# Side-chain edits in a minibinder against an HK97 gp10 family phage protein

Target, an HK97 gp10 family phage protein from Nitrospirota (possibly a single domain): MTAITEFLRRQKETDSPHRRAQRQKEWLDAVEGLLGHIRSWLVEAQREKLIKIHPDKIKITEENLGTYTAPSLVLTAAGKTVKVKPIGSTIIGADGRVDMESANGTFMFLYIADQHKWVHGIGKQPAEFPDLTENLFTDLLKRSLA

Starting minibinder, 80 residues: GVYPLPYLFLSYKEMRELLSKMIEKGLARREGRYVVMTVEGKTVKIDTENEFRVIAESEEAVNLLEDELERLYEILVKNQ

Predicted complex (target, then binder):
Amino acid sequence: MTAITEFLRRQKETDSPHRRAQRQKEWLDAVEGLLGHIRSWLVEAQREKLIKIHPDKIKITEENLGTYTAPSLVLTAAGKTVKVKPIGSTIIGADGRVDMESANGTFMFLYIADQHKWVHGIGKQPAEFPDLTENLFTDLLKRSLA
Amino acid sequence: GVYPLPYLFLSYKEMRELLSKMIEKGLARREGRYVVMTVEGKTVKIDTENEFRVIAESEEAVNLLEDELERLYEILVKNQ
């Protein structure tokens, strides 16, 4: 009957099994899109046997989405390993996060749902985050393998 | 005023873990749905049931909170 009732009603609507499945599908599609871009960007290096691309899966547990399996990639080159791992869709300040982890550190990729794009999260001002392009990904991969 | 949480890009799970560890260490306290802490003499409240929005006296207090949360995340969560 009041603001608390409206809050609880909206919360229940966003937590419905159907709504959760839809959000999960949209998030997982975004992840598959990102991993697909990465694979396409590395196709020549892979053909020349300079890098191996190993598809993998990880389990993620998130509030309001539960536990689910998401695709990931493990990249190996020159005896080094780089993992491209989805973190989750319920992210403060973004619509999803994927981390690129290596011995040299971690780079963060953020999903911006209303623009259907991935950006490299660097610094604190989202409007200044660069789009994740092949050239940018290449620079980050070089730093991961350095 | 009421501000969005500074952009730390943590998952909700990571943020709840951070807040929980801060409470365990006596760096913050729970007041109902809020987690309350003091940063450089300024009291801030984080609304754990409303997208972690911050109740603070000024944007300066929110900026100080951002720096403190970033530091504490590295110490209490990432390096565990």
């Amino acid at each position: 009957m009041t603001a608390i009732t409206e809050f609880l009603r909206r919360q229940k609507e966003t937590d419905s099994p159907h709504r959760r499945a839809q959000r999960q599908k949209e998030w997982l599609d975004a992840v598959e899109g990102l991993l697909g871009h990465i694979r396409s960007w590395l196709v020549e290096a892979q053909r020349e046997k300079l890098i191996k691309i190993h598809p993998d899966k990880i389990k993620i547990t998130e509030e309001n989405l539960g536990t689910y399996t998401a695709p990931s990639l493990v990249l190996t080159a020159a005896g080094k390993t780089v993992k491209v791992k989805p973190i989750g869709s319920t992210i403060i300040g973004a619509d999803g996060r994927v981390d690129m982890e290596s011995a040299n550190g971690t780079f963060m990729f953020l999903y911006i749902a209303d623009q259907h794009k991935w950006v490299h999260g660097i610094g604190k001002q989202p409007a200044e985050f660069p789009d994740l392009t092949e050239n940018l990904f290449t620079d980050l991969l070089k730093r991961s393998l350095a | 005023g009421v501000y969005p949480l500074p952009y730390l890009f943590l998952s909700y799970k990571e943020m709840r873990e951070l807040l929980s560890k801060m409470i365990e260490k006596g760096l913050a306290r729970r007041e109902g749905r809020y987690v309350v802490m003091t940063v450089e003499g300024k009291t801030v409240k984080i609304d754990t049931e409303n997208e972690f929005r911050v109740i603070a006296e000024s944007e300066e207090a929110v900026n100080l909170l951002e720096d403190e949360l970033e530091r504490l995340y590295e110490i209490l969560v990432k390096n565990q």

The target site comprised loop residues Thr90 to Ala94, Glu63, Lys124, Gln125 and Phe129, strand residues Ile87, Arg97, Met108 and Leu110, and helical Pro126. In the starting design, binder Phe9, Leu10 and Tyr12 formed backbone hydrogen bonds along the target's Thr90–Ile92 stretch. Binder Glu14 and Arg16, in the first helix, formed salt bridges with target Arg97 and Glu63, respectively, while Glu66, Asp67 and Glu70, in the second, paired with target Lys124.

All structures and binding effects described here came from computation rather than measurement. Each round edited the current lead, initially the starting design, and was compared with it.

## Round 1: p.Glu49Asp

Introducing p.Glu49Asp into the binder kept its predicted affinity about the same. Neither acid made a steady target contact from this loop position, so shortening the side chain while preserving its charge probably mattered little. The edit was not retained.

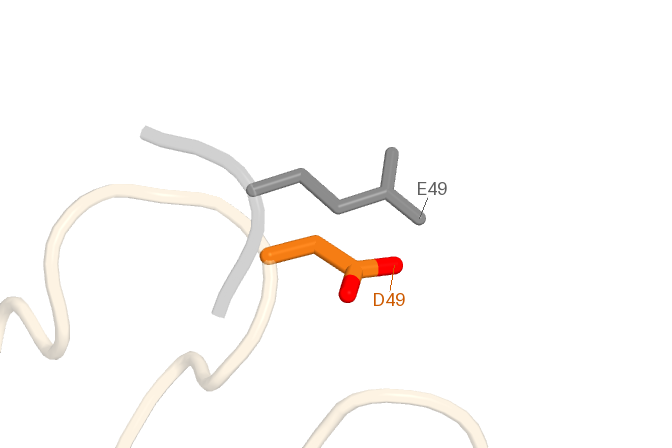
Close-up of p.Glu49Asp, with the old side chain gray and the new one orange; target residues, blue in these views, are too distant to appear. Here and below, any dashes link polar atoms that lie close in one sampled model; a bond that most other predictions lack is treated as absent in the text.

## Round 2: p.Tyr7Phe

Per the model, p.Tyr7Phe probably left recognition of the target intact. Binder loop residue Tyr7 had rested against target Gly93 and Pro126, whereas phenylalanine, which lacks the hydroxyl, made no persistent contact. That packing therefore appeared dispensable. The current lead stood.

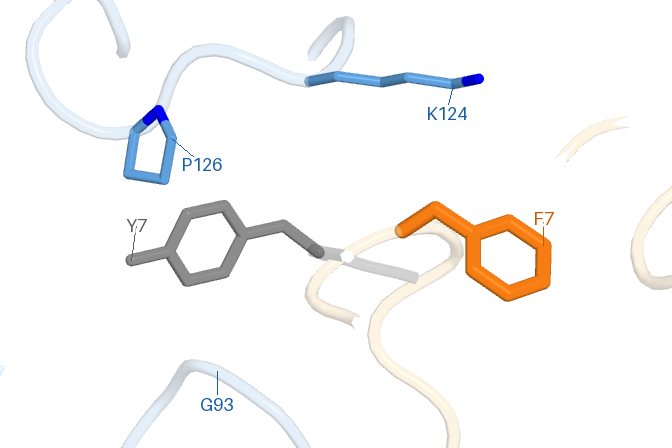
Close-up of p.Tyr7Phe with target Gly93, Lys124 and Pro126.

## Round 3: p.Ser11Leu/p.Phe52Met

With p.Ser11Leu/p.Phe52Met in the binder, the computed binding verdict was much worse. Binder loop residue Ser11 had grazed target Thr90, Ile91 and Arg97, and strand residue Phe52 had packed against target Ile92. The variant could not be placed reliably on the target. Leucine may have crowded a space suited to serine, but the two effects were inseparable, and both edits were dropped.

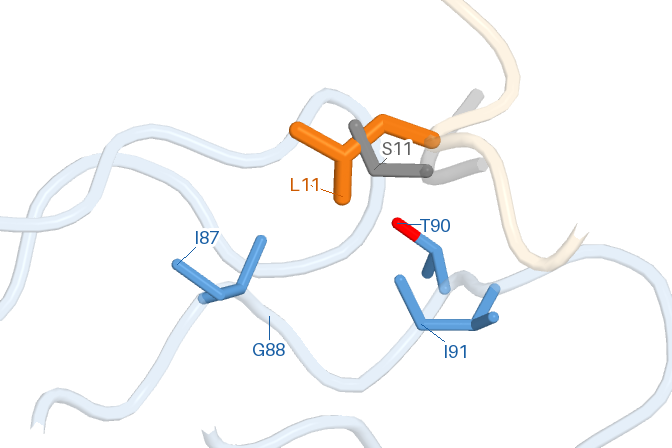
Close-up of p.Ser11Leu with target Ile87, Gly88, Thr90 and Ile91.

## Round 4: p.Tyr7Glu

Introducing p.Tyr7Glu left the binder's predicted affinity essentially unchanged. Glutamate still touched target Gly93 but not Pro126, and binder Phe52 lost its packing against target Ile92. Position 7 apparently did not need an aromatic ring, although an acid offered no advantage and was not kept.

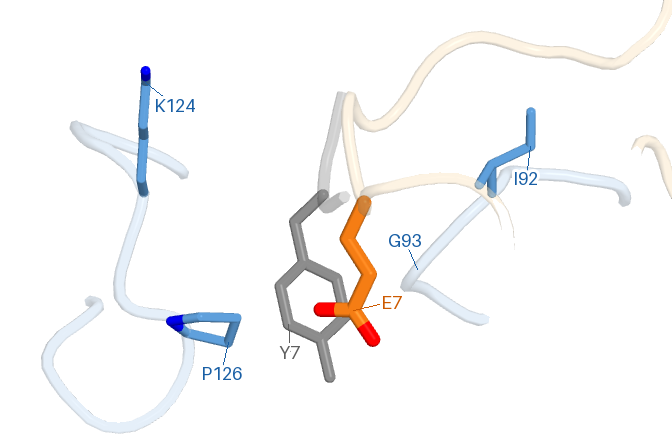
Close-up of p.Tyr7Glu with target Ile92, Gly93, Lys124 and Pro126.

## Round 5: p.Phe9Tyr/p.Met15Arg

In the model, p.Phe9Tyr/p.Met15Arg probably impaired recognition of the target. Binder loop residue Phe9 had nestled against target Gly93, Met108, Leu110 and Phe129, while Met15, in the first helix, lay against target Ile92. No dependable binding arrangement emerged. Each edit brought a polar group to a nonpolar surface, so either could have been responsible. Neither was retained.

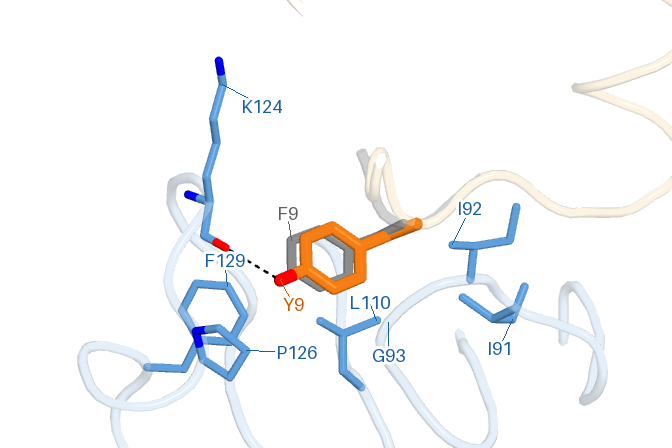
Close-up of p.Phe9Tyr with target residues including Gly93, Leu110, Pro126 and Phe129.

## Round 6: p.Phe9Ile

For p.Phe9Ile alone, the predicted binding verdict was far worse. Besides its side-chain packing, binder Phe9 had made backbone hydrogen bonds to target Ile92 and Arg97; with isoleucine, the complex had no well-defined geometry. Hydrophobicity alone seemed insufficient: a shorter side chain that branches beside the backbone may have failed to reach target Met108, Leu110 and Phe129. The edit was discarded.

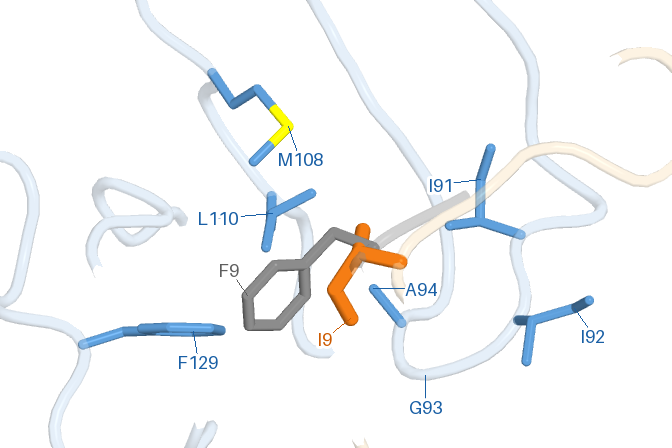
Close-up of p.Phe9Ile with target residues including Ile92, Met108, Leu110 and Phe129.

## Round 7: p.Phe9Glu/p.Asp67Trp

Introducing p.Phe9Glu/p.Asp67Trp into the binder sharply lowered its predicted affinity, and its placement became uncertain. Glutamate put a charge where binder Phe9 had met hydrophobic target residues, and tryptophan removed the second-helix acid Asp67, which had paired with target Lys124. Burying a carboxylate is generally costly, but its share of the loss was not isolated. The current lead was unchanged.

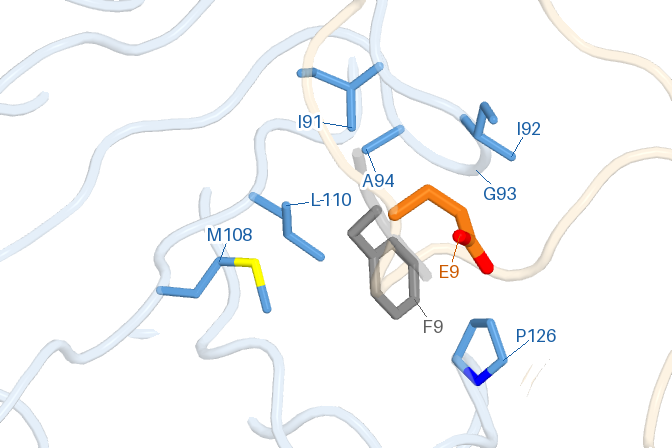
Close-up of p.Phe9Glu with target residues including Ile92, Met108, Leu110 and Pro126.

## Round 8: p.Arg16Ile/p.Glu66Trp

According to the model, p.Arg16Ile/p.Glu66Trp probably weakened recognition of the target. Binder Arg16 and Glu66, on separate helices, had packed against and formed salt bridges with target Glu63 and Lys124, respectively. Neither uncharged replacement could supply such a pairing, which may explain why no reliable complex was obtained. Both edits were set aside.

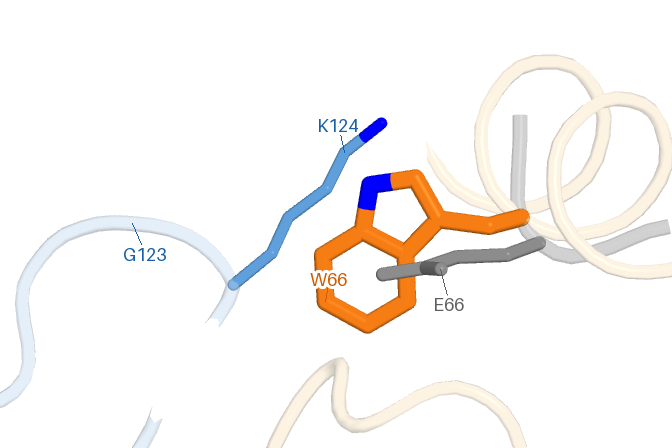
Close-up of p.Glu66Trp with target Gly123 and Lys124.

## Round 9: p.Pro6Lys/p.Tyr7Arg

With p.Pro6Lys/p.Tyr7Arg in the binder, the computed binding verdict was greatly improved. In the binder's N-terminal loop, Pro6 had brushed target Ile92, whereas Lys6 brushed target Pro126. Arg7 exchanged the tyrosine's contacts with target Gly93 and Pro126 for packing against Lys124, despite their like charges.

These contacts did not readily explain the gain. Removing proline may have freed the loop to settle differently, but neither edit was tested alone. The pair became part of the current lead.

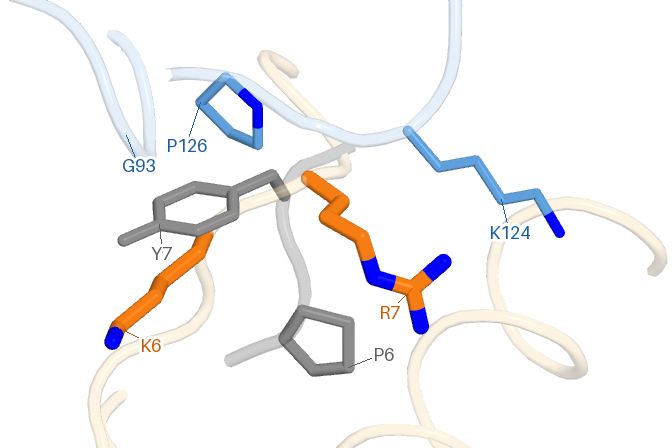
Close-up of p.Pro6Lys/p.Tyr7Arg with target Gly93, Lys124 and Pro126.

## Round 10: p.Phe9Met/p.Glu17Lys

Introducing p.Phe9Met/p.Glu17Lys into the binder raised its predicted affinity. Met9 preserved the backbone hydrogen bonds and packing of Phe9 and also reached target Pro126. Position 17, in the first helix, had no steady target contact before or after. Binder Leu8 took over from Leu5 against target Ile92, Arg7 stopped packing on target Lys124, and Tyr12 lost its backbone bond to target Thr90.

Long, unbranched methionine may have fitted the hydrophobic patch where isoleucine apparently had not, although the charge reversal at position 17 could also have contributed. Both edits were carried forward.

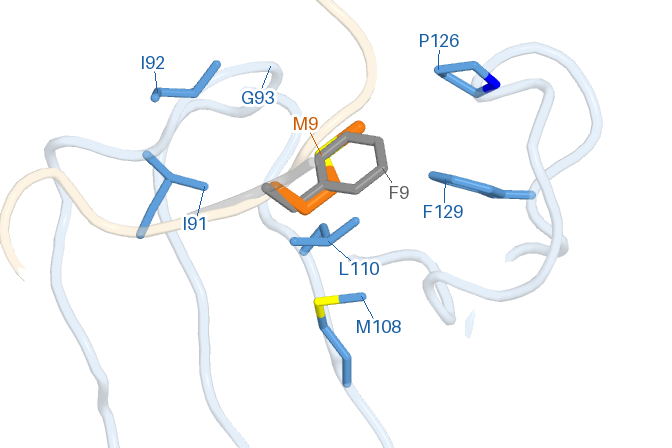
Close-up of p.Phe9Met with target residues including Met108, Leu110, Pro126 and Phe129.

## Round 11: p.Arg16Gly

Per the model, p.Arg16Gly probably impaired recognition of the target. Glycine abolished this helix position's salt bridge and packing with target Glu63. Binder Tyr12, which by then also leaned on Glu63, lost that contact while regaining its backbone bond to target Thr90. The missing charge pair was a likely cause, perhaps compounded by glycine's poor helix propensity. Arg16 was kept.

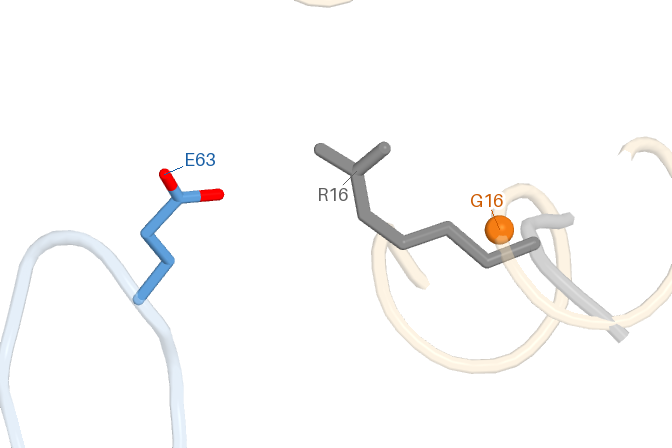
Close-up of p.Arg16Gly with target Glu63.

## Round 12: p.Glu70Leu

For p.Glu70Leu, the predicted binding verdict was an improvement. Binder Glu70, in the second helix, had originally formed a salt bridge with target Lys124, but in the current lead it made only glancing contact, as did leucine. The contacts thus left the gain unexplained, though helix-favoring leucine may have stabilized the binder where the charge was no longer needed. The edit joined the current lead.

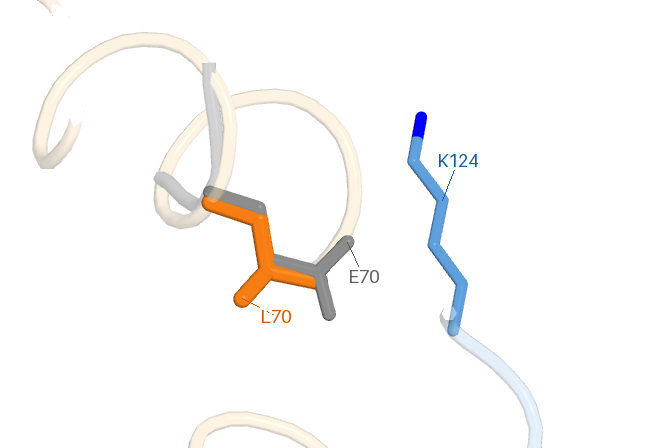
Close-up of p.Glu70Leu with target Lys124.

## Round 13: p.Leu8Gln/p.Phe52Ala

Introducing p.Leu8Gln/p.Phe52Ala into the binder lowered its predicted affinity. Both positions, one in the loop and one in a strand, still touched target Ile92. Binder Leu70 gained packing against target Lys124, while Tyr12 lost its contact with target Glu63. Polar glutamine and small alanine probably offered Ile92 less hydrophobic cover, but their contributions could not be separated. Neither was adopted.

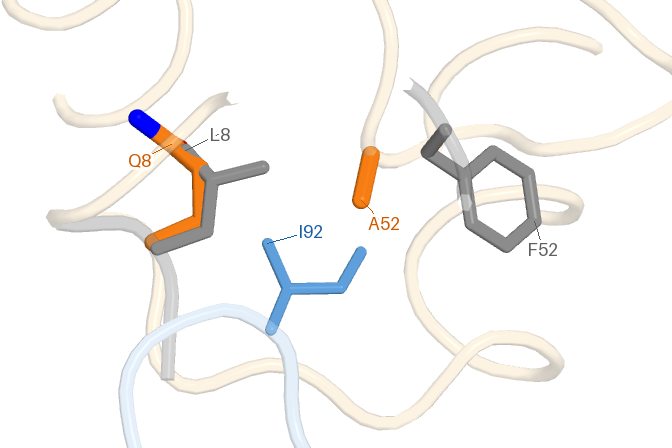
Close-up of p.Leu8Gln/p.Phe52Ala with target Ile92.

## Round 14: p.Met9Phe/p.Leu10Phe

In the model, p.Met9Phe/p.Leu10Phe probably impaired recognition severely. Both loop positions kept their contacts, including the backbone bonds to target Ile92, but their neighbors shifted. Binder Leu8 left Ile92, and Arg7 lost the hydrogen bond it had acquired to the target Lys124 backbone, along with its packing on Pro126. Arg7 packed against Lys124 instead, and binder Tyr12 recovered its backbone bond to target Thr90.

Because earlier leads had accommodated Phe9, the added bulk at position 10, or the two adjacent rings together, may have disturbed the loop. The current lead stood.

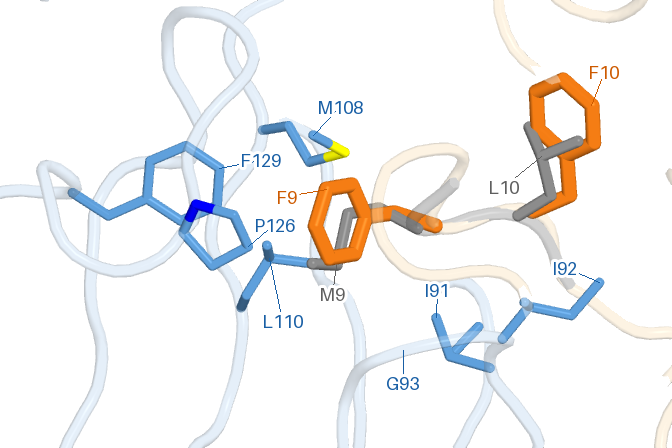
Close-up of p.Met9Phe/p.Leu10Phe with target residues including Ile92, Met108, Leu110 and Phe129.

## Round 15: p.Leu8Glu/p.Arg16Phe

With p.Leu8Glu/p.Arg16Phe in the binder, the computed binding verdict was much worse, and no convincing complex formed. Glutamate replaced a hydrophobic partner of target Ile92, while phenylalanine removed the positive charge facing target Glu63. Either mismatch could have contributed, and both edits were dropped.

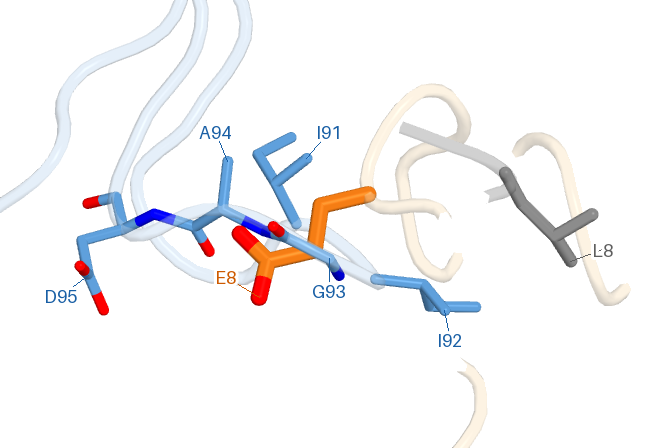
Close-up of p.Leu8Glu, with the variant laid onto the earlier design's pose, beside target Ile91 to Asp95.

## Round 16: p.Arg16Val

Introducing p.Arg16Val into the binder reduced its predicted affinity. Valine made no lasting target contact, and binder Tyr12 again lost its packing against target Glu63. Together with the glycine result, this suggested that arginine's reach and charge mattered here and that a short nonpolar side chain was no substitute. The edit was not retained.

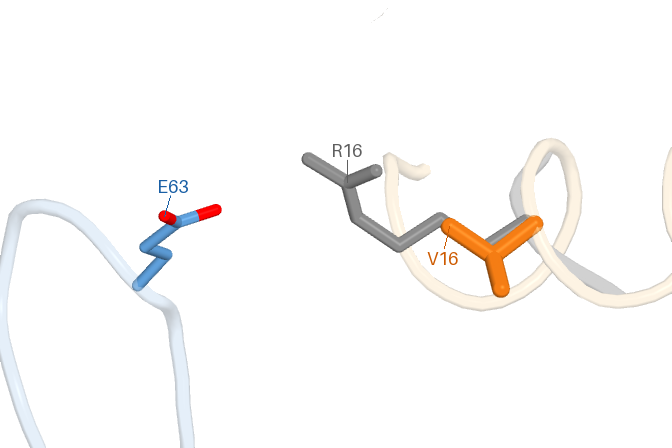
Close-up of p.Arg16Val with target Glu63.

## Round 17: p.Ser11Trp/p.Phe52Leu

Per the model, p.Ser11Trp/p.Phe52Leu probably impaired recognition to a large degree, leaving the binder without a reliable position. Binder Ser11 had lightly touched target Ile87, Thr90, Ile91 and Arg97, and Phe52 had packed against Ile92. As in round 3, crowding at position 11 was plausible, particularly since the variant carrying Ala52 had still docked. Position 11 was never edited alone, however. Neither edit was kept.

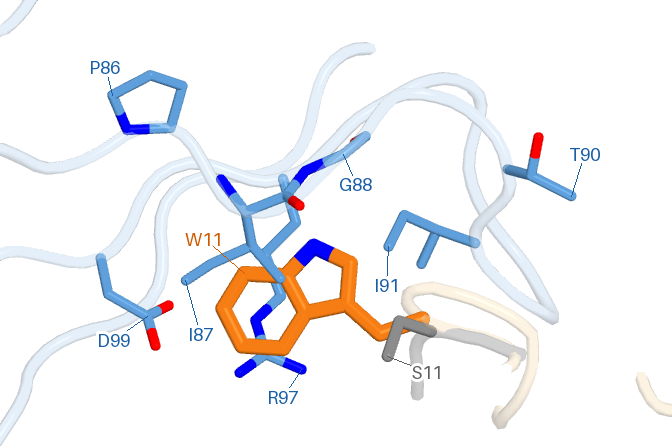
Close-up of p.Ser11Trp, with the variant laid onto the earlier design's pose, beside target residues including Ile87, Thr90, Ile91 and Arg97.

## Final design and target preferences

The best design was the lead from round 12, carrying p.Pro6Lys/p.Tyr7Arg/p.Phe9Met/p.Glu17Lys/p.Glu70Leu. It was predicted to bind far better than the starting design, and its interface was modelled with confidence.

Final sequence: GVYPLKRLMLSYKEMRKLLSKMIEKGLARREGRYVVMTVEGKTVKIDTENEFRVIAESEEAVNLLEDELLRLYEILVKNQ

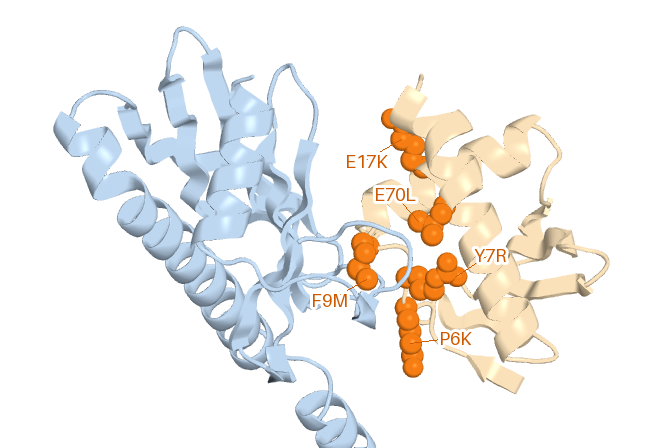
The whole final complex, with the target pale blue, the binder pale orange and side chains that differ from the start as orange spheres.

The predictions favored an interface centered on target Ile92, with backbone hydrogen bonds from binder positions 9 and 10 and hydrophobic cover from Leu8, Tyr12, Met15 and Phe52. Position 9 suited a nonpolar side chain long enough to reach target Met108, Leu110 and Phe129: phenylalanine served, and methionine, introduced with Lys17, featured in the best design.

Around this center, the predictions favored Arg16 opposite target Glu63. Binder Glu14 also paired with target Arg97, although it was never varied. Lys6 and Arg7 were favored as a pair, with Arg7 ultimately contacting the target Lys124 backbone and Pro126. Leucine was preferred at position 70, and the second helix's original salt bridges were absent from the final interface.

The clearest changes to avoid, by these predictions, were isoleucine at position 9 and replacement of Arg16 with glycine or valine. Paired edits also argued, less conclusively, against polar or charged side chains at positions 8, 9 and 15, extra bulk at positions 10 and 11, and loss of the aromatic ring at position 52.